Side-chain changes in a minibinder for an RPA43 OB domain protein

The target is the RPA43 OB domain-containing protein from Emiliania huxleyi.

Target sequence: MPAPSEASSSLKWIHCKFSMQLSPAHLADVRAGIGEQLGNSMLRYNTSLGGVALMFDRLAIKSDLAVISSDAPVVFVPIEVRLLVFAPEVGQRMEATVLRHGSDHLALLAHGLVNVTIPHRTAAADAAAGDAPAGGSGEDGGGGGGGGGGGRSNGFADGAMPAVGESVPFDVRALHVSDGLLTVLGELS

Starting binder: LKRNPQRPDESPYEWHKRIEASGDFFGDIIDPEPATVEELREVIKFFRDNPDVKKYLGLKIKNEEDKQIILKFFEDMLEILEKAQ

This is the structural model for those sequences.
Amino acid sequence: MPAPSEASSSLKWIHCKFSMQLSPAHLADVRAGIGEQLGNSMLRYNTSLGGVALMFDRLAIKSDLAVISSDAPVVFVPIEVRLLVFAPEVGQRMEATVLRHGSDHLALLAHGLVNVTIPHRTAAADAAAGDAPAGGSGEDGGGGGGGGGGGRSNGFADGAMPAVGESVPFDVRALHVSDGLLTVLGELS
Amino acid sequence: LKRNPQRPDESPYEWHKRIEASGDFFGDIIDPEPATVEELREVIKFFRDNPDVKKYLGLKIKNEEDKQIILKFFEDMLEILEKAQ
């Protein structure tokens, strides 16, 4: 069953045990406070989980004991919870729809939610010397019907670039996270 | 909190704010299990049937459009799992 991670959805249930920090204002309804804080962490990439948490269930509050920090108005509540996490892995195969051609990359969207960037082979080497424009100024330069401008084929066979709106398969080469936002860095095979 | 300990020059308040802002408070993780086709069908049904899904997802789902984006994601994932069976 687990062998073809390439065919898997990359969705995993992760059971977590930890102490949730809450403001004392939530002591009147601790379960609601925990739910709110868990909800605020949803749809963000979390390094401890190795992915993006999408929902939770089976929340259990393990103790009524509150531990109050002397220097801050917070309490600690031990909980258990199960999280549904989207955790793509390097080497995994995915599909995404091309949104636009950048000057040195393709910008794509996987499954309506996940940002994907496929840099040109030459641009990938050049990007090591500077920040890769993940949806940056390339959009502005590419609008004039020169859909292939940024994609002039340093990594694309025959100068054939996937068209905007085309769904293409790719291999995950890296995961880039900035401010909780996941961008999958891919490579056409 | 094992993964994000309080820093030497960080007050408990600053530490709490940093953890809260990062959302990185999931400490003791037990081995993950792949989601099954049946479980994903239940998740999709839950999202379709519940107008108050935002109670589970905090403030991230504010309208029907956002809900449909999440549903599309889950529906695509279900299709992948069904094809793999």

All structures and binding effects here are computed, not measured.

What does F25N+F74Y do to the binder, whose F25 rests on target F18, M20, Q37, L38 and S41, and F74 on target L54 and L84? Predicted binding stays about the same, so the start remains the current lead. The pose shifts, with N25 hydrogen-bonding to target N46 and Y74 meeting target M55 and L84. The new contacts may offset the lost ones.

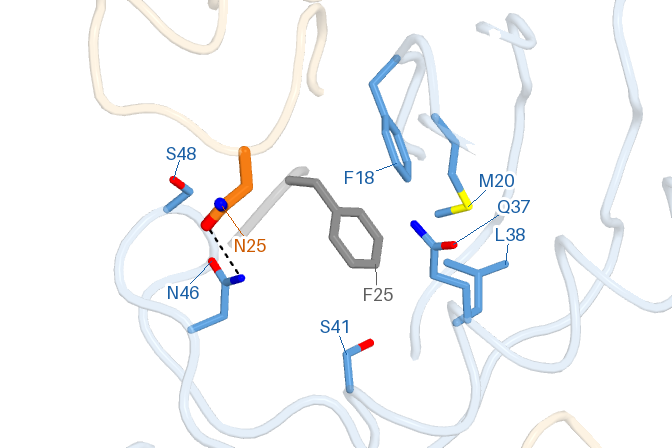
F25N near target F18, M20 and N46, with the old side chain gray, the new one orange and target residues blue. Dashes in these pictures mark polar contacts in a single prediction; only those that persist from model to model count as bonds in the text.

How does L57D+L81I fare, given that binder L57 lies against target M42 and M55, and L81 against target S9? It is predicted to weaken binding. I81 touches target S8, while the new aspartate hydrogen-bonds to the backbone of target R58 but sits beside the target's own D57. Trading hydrophobic contact for charge repulsion is a likely cost.

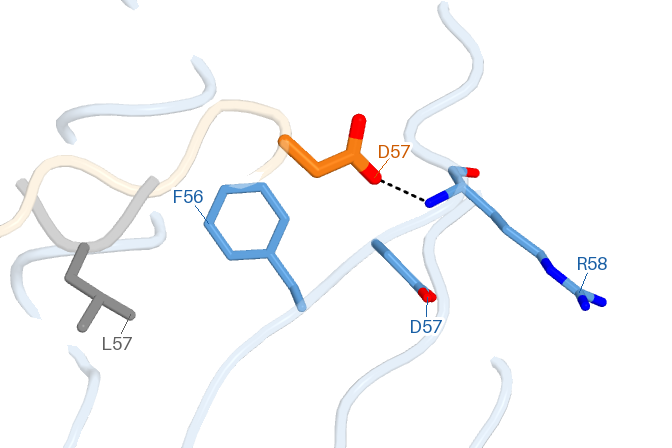
L57D near target F56, D57 and R58, with the old binder laid onto the new pose.

What about E33D+A35G+K72Q, where binder E33 and A35 pair with the backbone of target W13 and L11, and K72 touches target H111 and G112? This trial comes out behind in the prediction. The pose shifts, Q72 keeps target H111, and neither D33 nor G35 holds a lasting contact. Aspartate and glycine are poor strand formers, which may loosen the pairing.

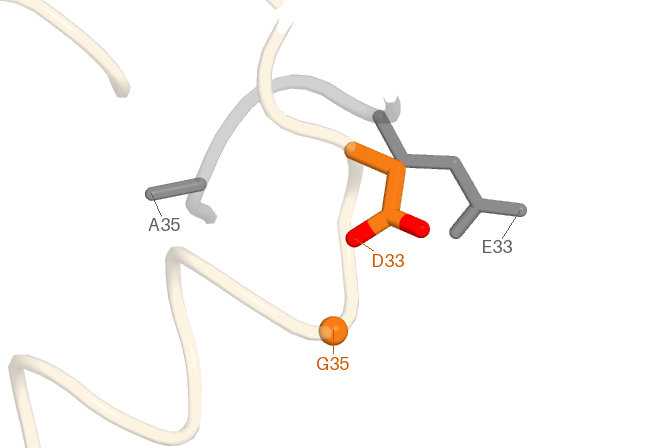
E33D+A35G, with the old binder laid onto the new pose and no target residue near enough to draw.

Binder E39, in helix 2, hydrogen-bonds to target W13 and forms a salt bridge with target R82, so what does E39I do? The mutation is predicted to impair binding. Isoleucine still touches W13 but can make neither polar interaction, which probably explains the loss.

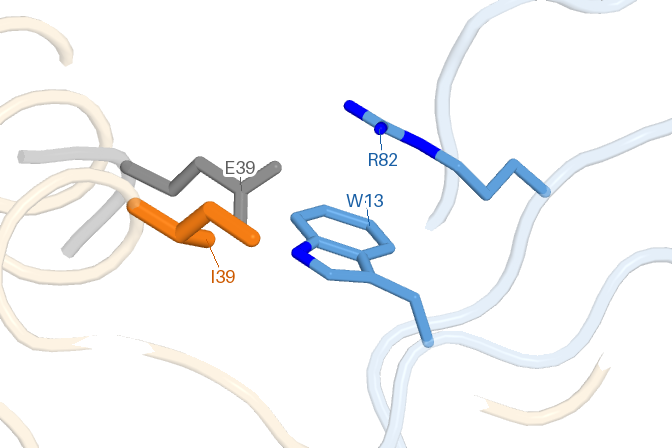
E39I beside target W13 and R82.

And D24N, at a binder loop residue that hydrogen-bonds to target N46 and S48? It is predicted to improve binding and gives the new current lead. N24 keeps the bond to S48 and nestles against it, while binder P12 gains target S19, F76 and P78. P12 gains these in the first trial too, without net benefit, so the contacts do not fully explain the result.

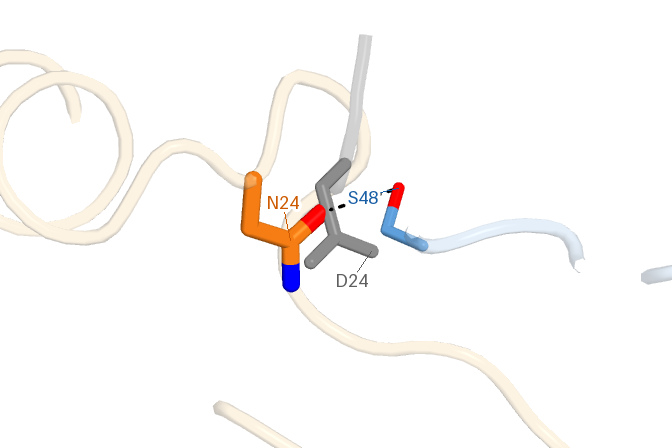
D24N beside target S48, with the old binder laid onto the new pose.

What does F74Y do alone, in helix 4, where the current lead's phenylalanine meets target L54 and L84? It is predicted to weaken binding sharply. Y74 lies against target M55 and L84, and binder V43 loses target W13 and L84. The hydroxyl may fit this hydrophobic patch poorly, although the neutral first trial suggests that the cost depends on the surrounding sequence and pose.

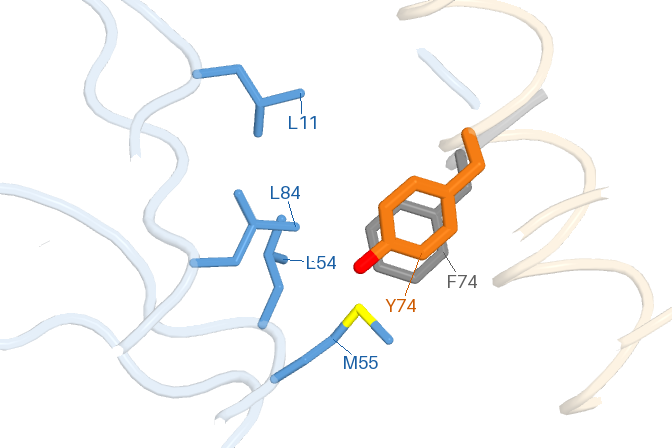
F74Y among target L11, L54, M55 and L84.

How about F47D, in binder helix 2, where the ring touches target M55? The variant comes out behind in the prediction. D47 finds no stable partner, plausibly because a short, charged side chain cannot replace a ring against methionine.

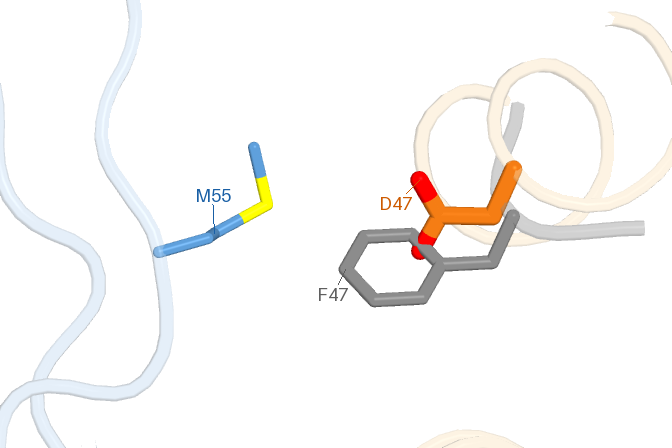
F47D beside target M55.

What follows from I30L+E33I, at binder residues that pair with the backbone of target H15 and W13? Together they are predicted to strengthen binding, and both join the current lead. The same pairings persist, so the contacts offer no clear explanation. Beta-branched I33 may favor the extended backbone, but neither mutation is tested alone.

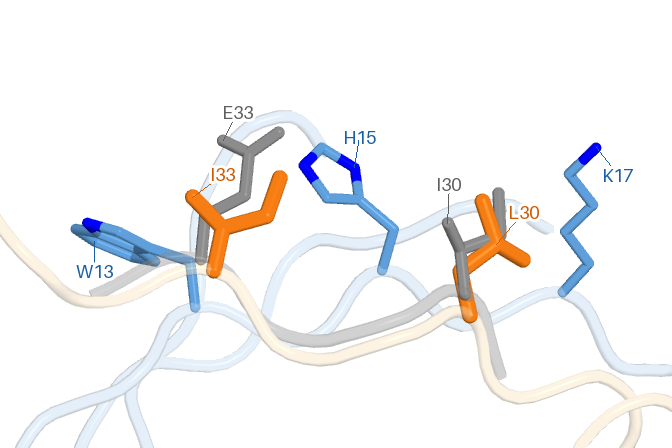
I30L+E33I along target W13, H15 and K17.

Binder A35 touches target L11 and pairs with its backbone, so what changes with A35I? Predicted binding hardly moves, and the current lead keeps alanine. I35 retains the pairing and also reaches target W13 and L84, a reminder that extra contact need not bring a gain.

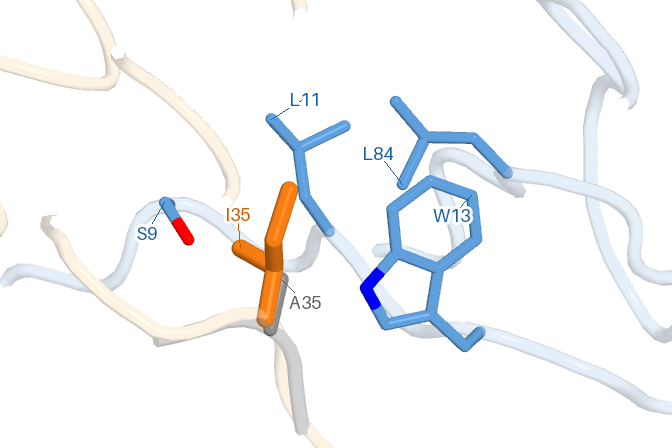
A35I near target L11, W13 and L84.

What of F25P+A35I+L59P, when binder F25 now only grazes target F18, A35 sits on target L11, and L59 has no regular partner? The combination is predicted to improve binding and becomes the current lead. P25 brushes target F18, N46 and S48, I35 again adds target W13 and L84, and P59 meets target G39. Since A35I alone is neutral, one or both prolines probably matter, perhaps by stiffening their loops.

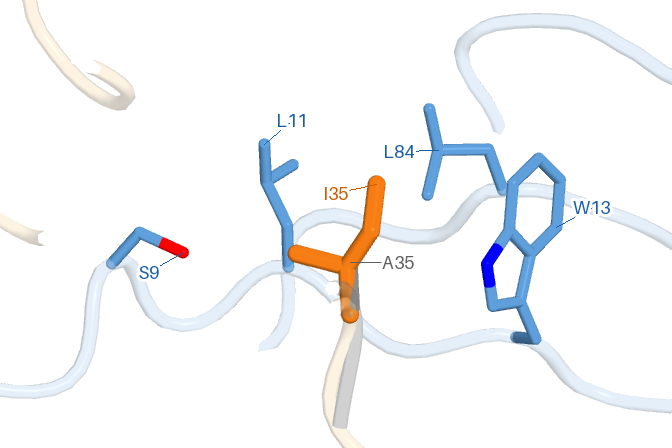
A35I within the triple mutant, near target L11, W13 and L84.

How does I33L+F74I compare, with binder I33 paired to target W13 and F74 set against target L11, L54 and L84? It comes out behind in the prediction. L33 keeps its pairing, but I74 scarcely reaches L54 and L84, and binder I35 loses its backbone bond to L11. Isoleucine may be too small for the space the ring fills.

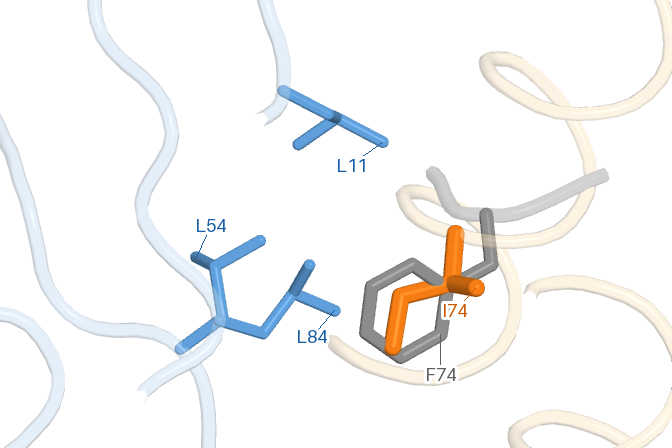
F74I among target L11, L54 and L84.

Binder F26 contacts target C16, F18, N46, L49 and L83, E39 bonds to target W13, and M77 touches target S9, L11 and H111. What does F26S+E39P+M77Y do? It is predicted to impair binding severely. S26 and P39 make only glancing contact, though Y77 hydrogen-bonds to the target backbone at A7, S8, S10 and L11. An emptied hydrophobic pocket and a proline in helix 2 could both contribute.

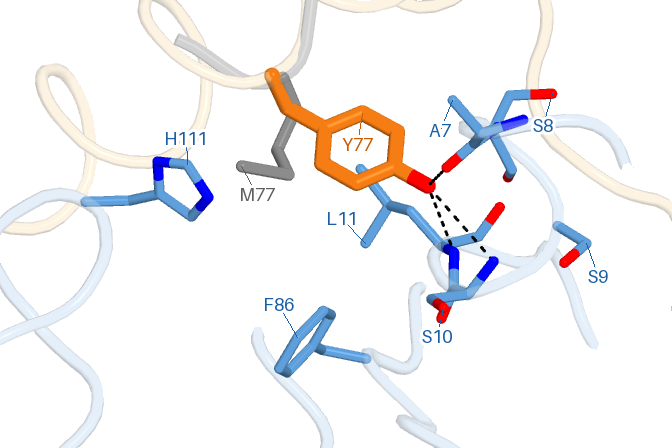
M77Y near target A7 through L11 and H111.

What if M77F alone replaces that methionine against target S9, L11 and H111? The prediction is essentially unchanged, and methionine stays. F77 rests on target S8 and L11, apparently an even exchange.

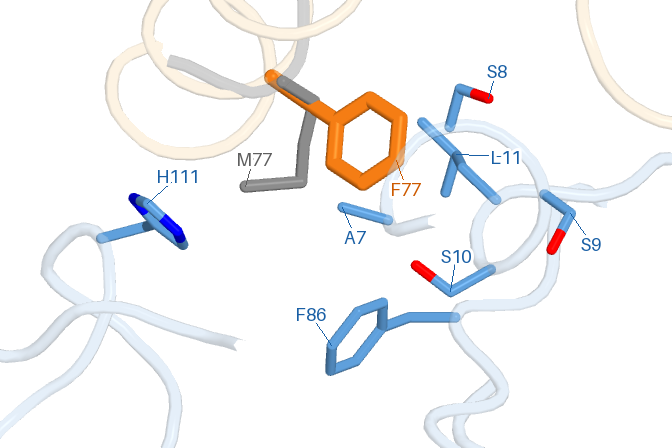
M77F near target S8, S9, L11 and H111.

Where does K2Y+W15H+A84L land, given that binder W15 covers target K17, F18 and S19, while K2 and A84 just skim target S48 and A7? It is predicted to weaken binding. Y2 meets target K17 and L84 meets target A7, but the binder's H15 has no settled contact and its P12 loses target S19, F76 and P78. The large tryptophan may help seat helix 1.

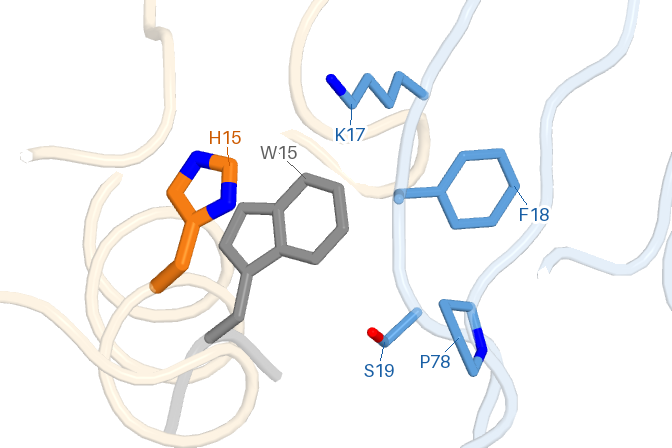
W15H near target K17, F18, S19 and P78.

Binder P12 bonds through its backbone to target S19 and touches target V67, F76 and P78. What happens with P12I+Y56F+K72V, which also alters binder Y56, loosely near target M42 and L54 through F56, and K72, on target G112? Predicted binding is level, so none is kept. I12 retains F76 and P78, the new phenylalanine meets target F56, and V72 grazes target H111. Added contacts from binder H16 to target S19 and M20 may compensate for those lost.

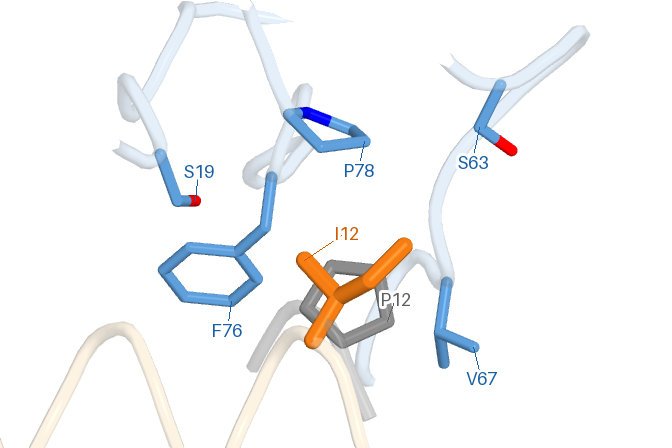
P12I near target S19, V67, F76 and P78.

And I29Y+L30H, where binder I29 touches target S48 and L30 pairs with target H15? The pair is predicted to impair binding. Y29 lies on target I14 and C16, H30 keeps the pairing, and binder D28 stops packing against target K17. The loop may sit less well, though the contacts leave the cause unclear.

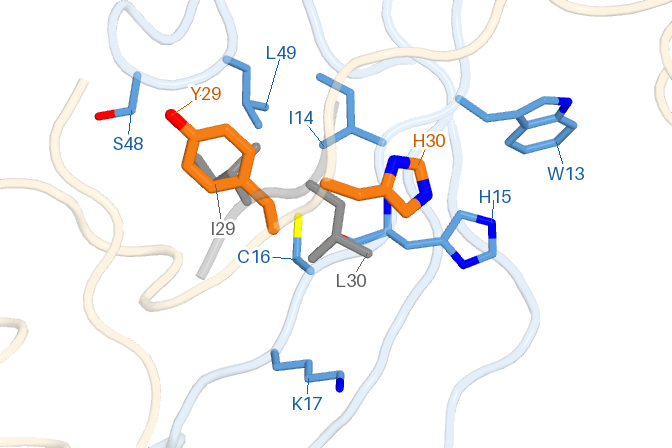
I29Y+L30H near target I14, H15, C16, K17 and S48.

What comes of K2I+P12F, with binder K2 at the fringe of target S48 and P12 against target S19, V67, F76 and P78? This variant comes out behind in the prediction. I2 settles on S48, but F12 keeps only P78, suggesting that the ring fits less well than proline or isoleucine.

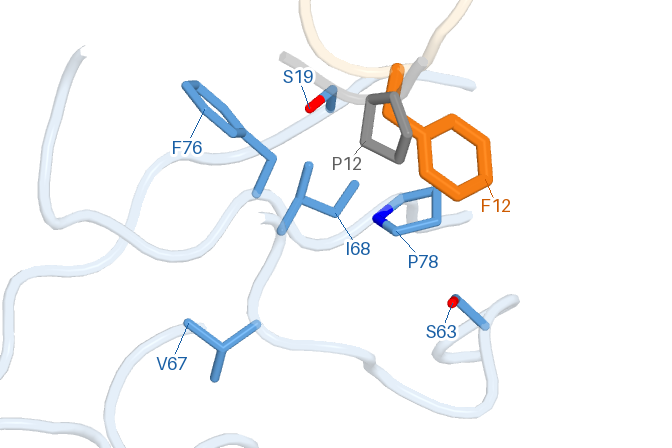
P12F near target S19, V67, F76 and P78.

The best design overall carries D24N+F25P+I30L+E33I+A35I+L59P and comes out far ahead of the start in the prediction, with a confidently modelled interface.

Final binder: LKRNPQRPDESPYEWHKRIEASGNPFGDILDPIPITVEELREVIKFFRDNPDVKKYLGPKIKNEEDKQIILKFFEDMLEILEKAQ

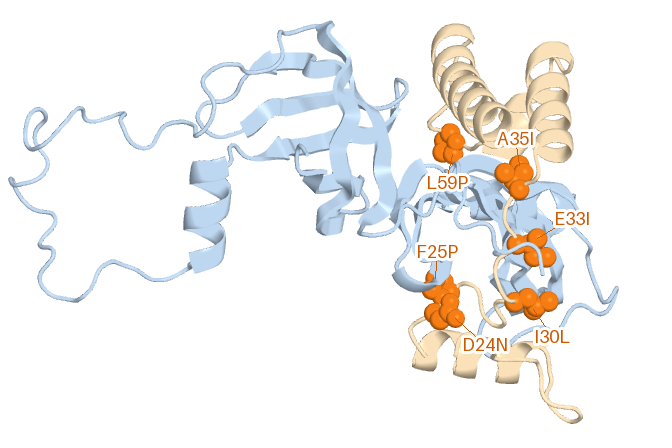
The whole final complex, with the target pale blue, the binder pale orange and side chains that differ from the start as orange spheres.

The predictions favor a binder whose residues 28, 30, 33 and 35 pair with the backbone of target K17, H15, W13 and L11, with leucine at 30 and isoleucine at 33 and 35. Around that stretch they favor aromatic anchors: W15 by target F18, F26 among target C16, F18, L49 and L83, F47 on target M55, and F74 among target L11, L54 and L84. Polar binder side chains suit two places, N24 by target S48 and E39 by target W13. Prolines fit at binder positions 12, 25 and 59, and position 77 accepts methionine or phenylalanine.

The predictions argue against aspartate at binder position 47, isoleucine at 39 and tyrosine at 74. Less certainly, because these mutations come in groups, they also disfavor aspartate at 57, smaller side chains at 15, 26 and 74, a bulky ring at 12, and poor strand formers at 33 and 35.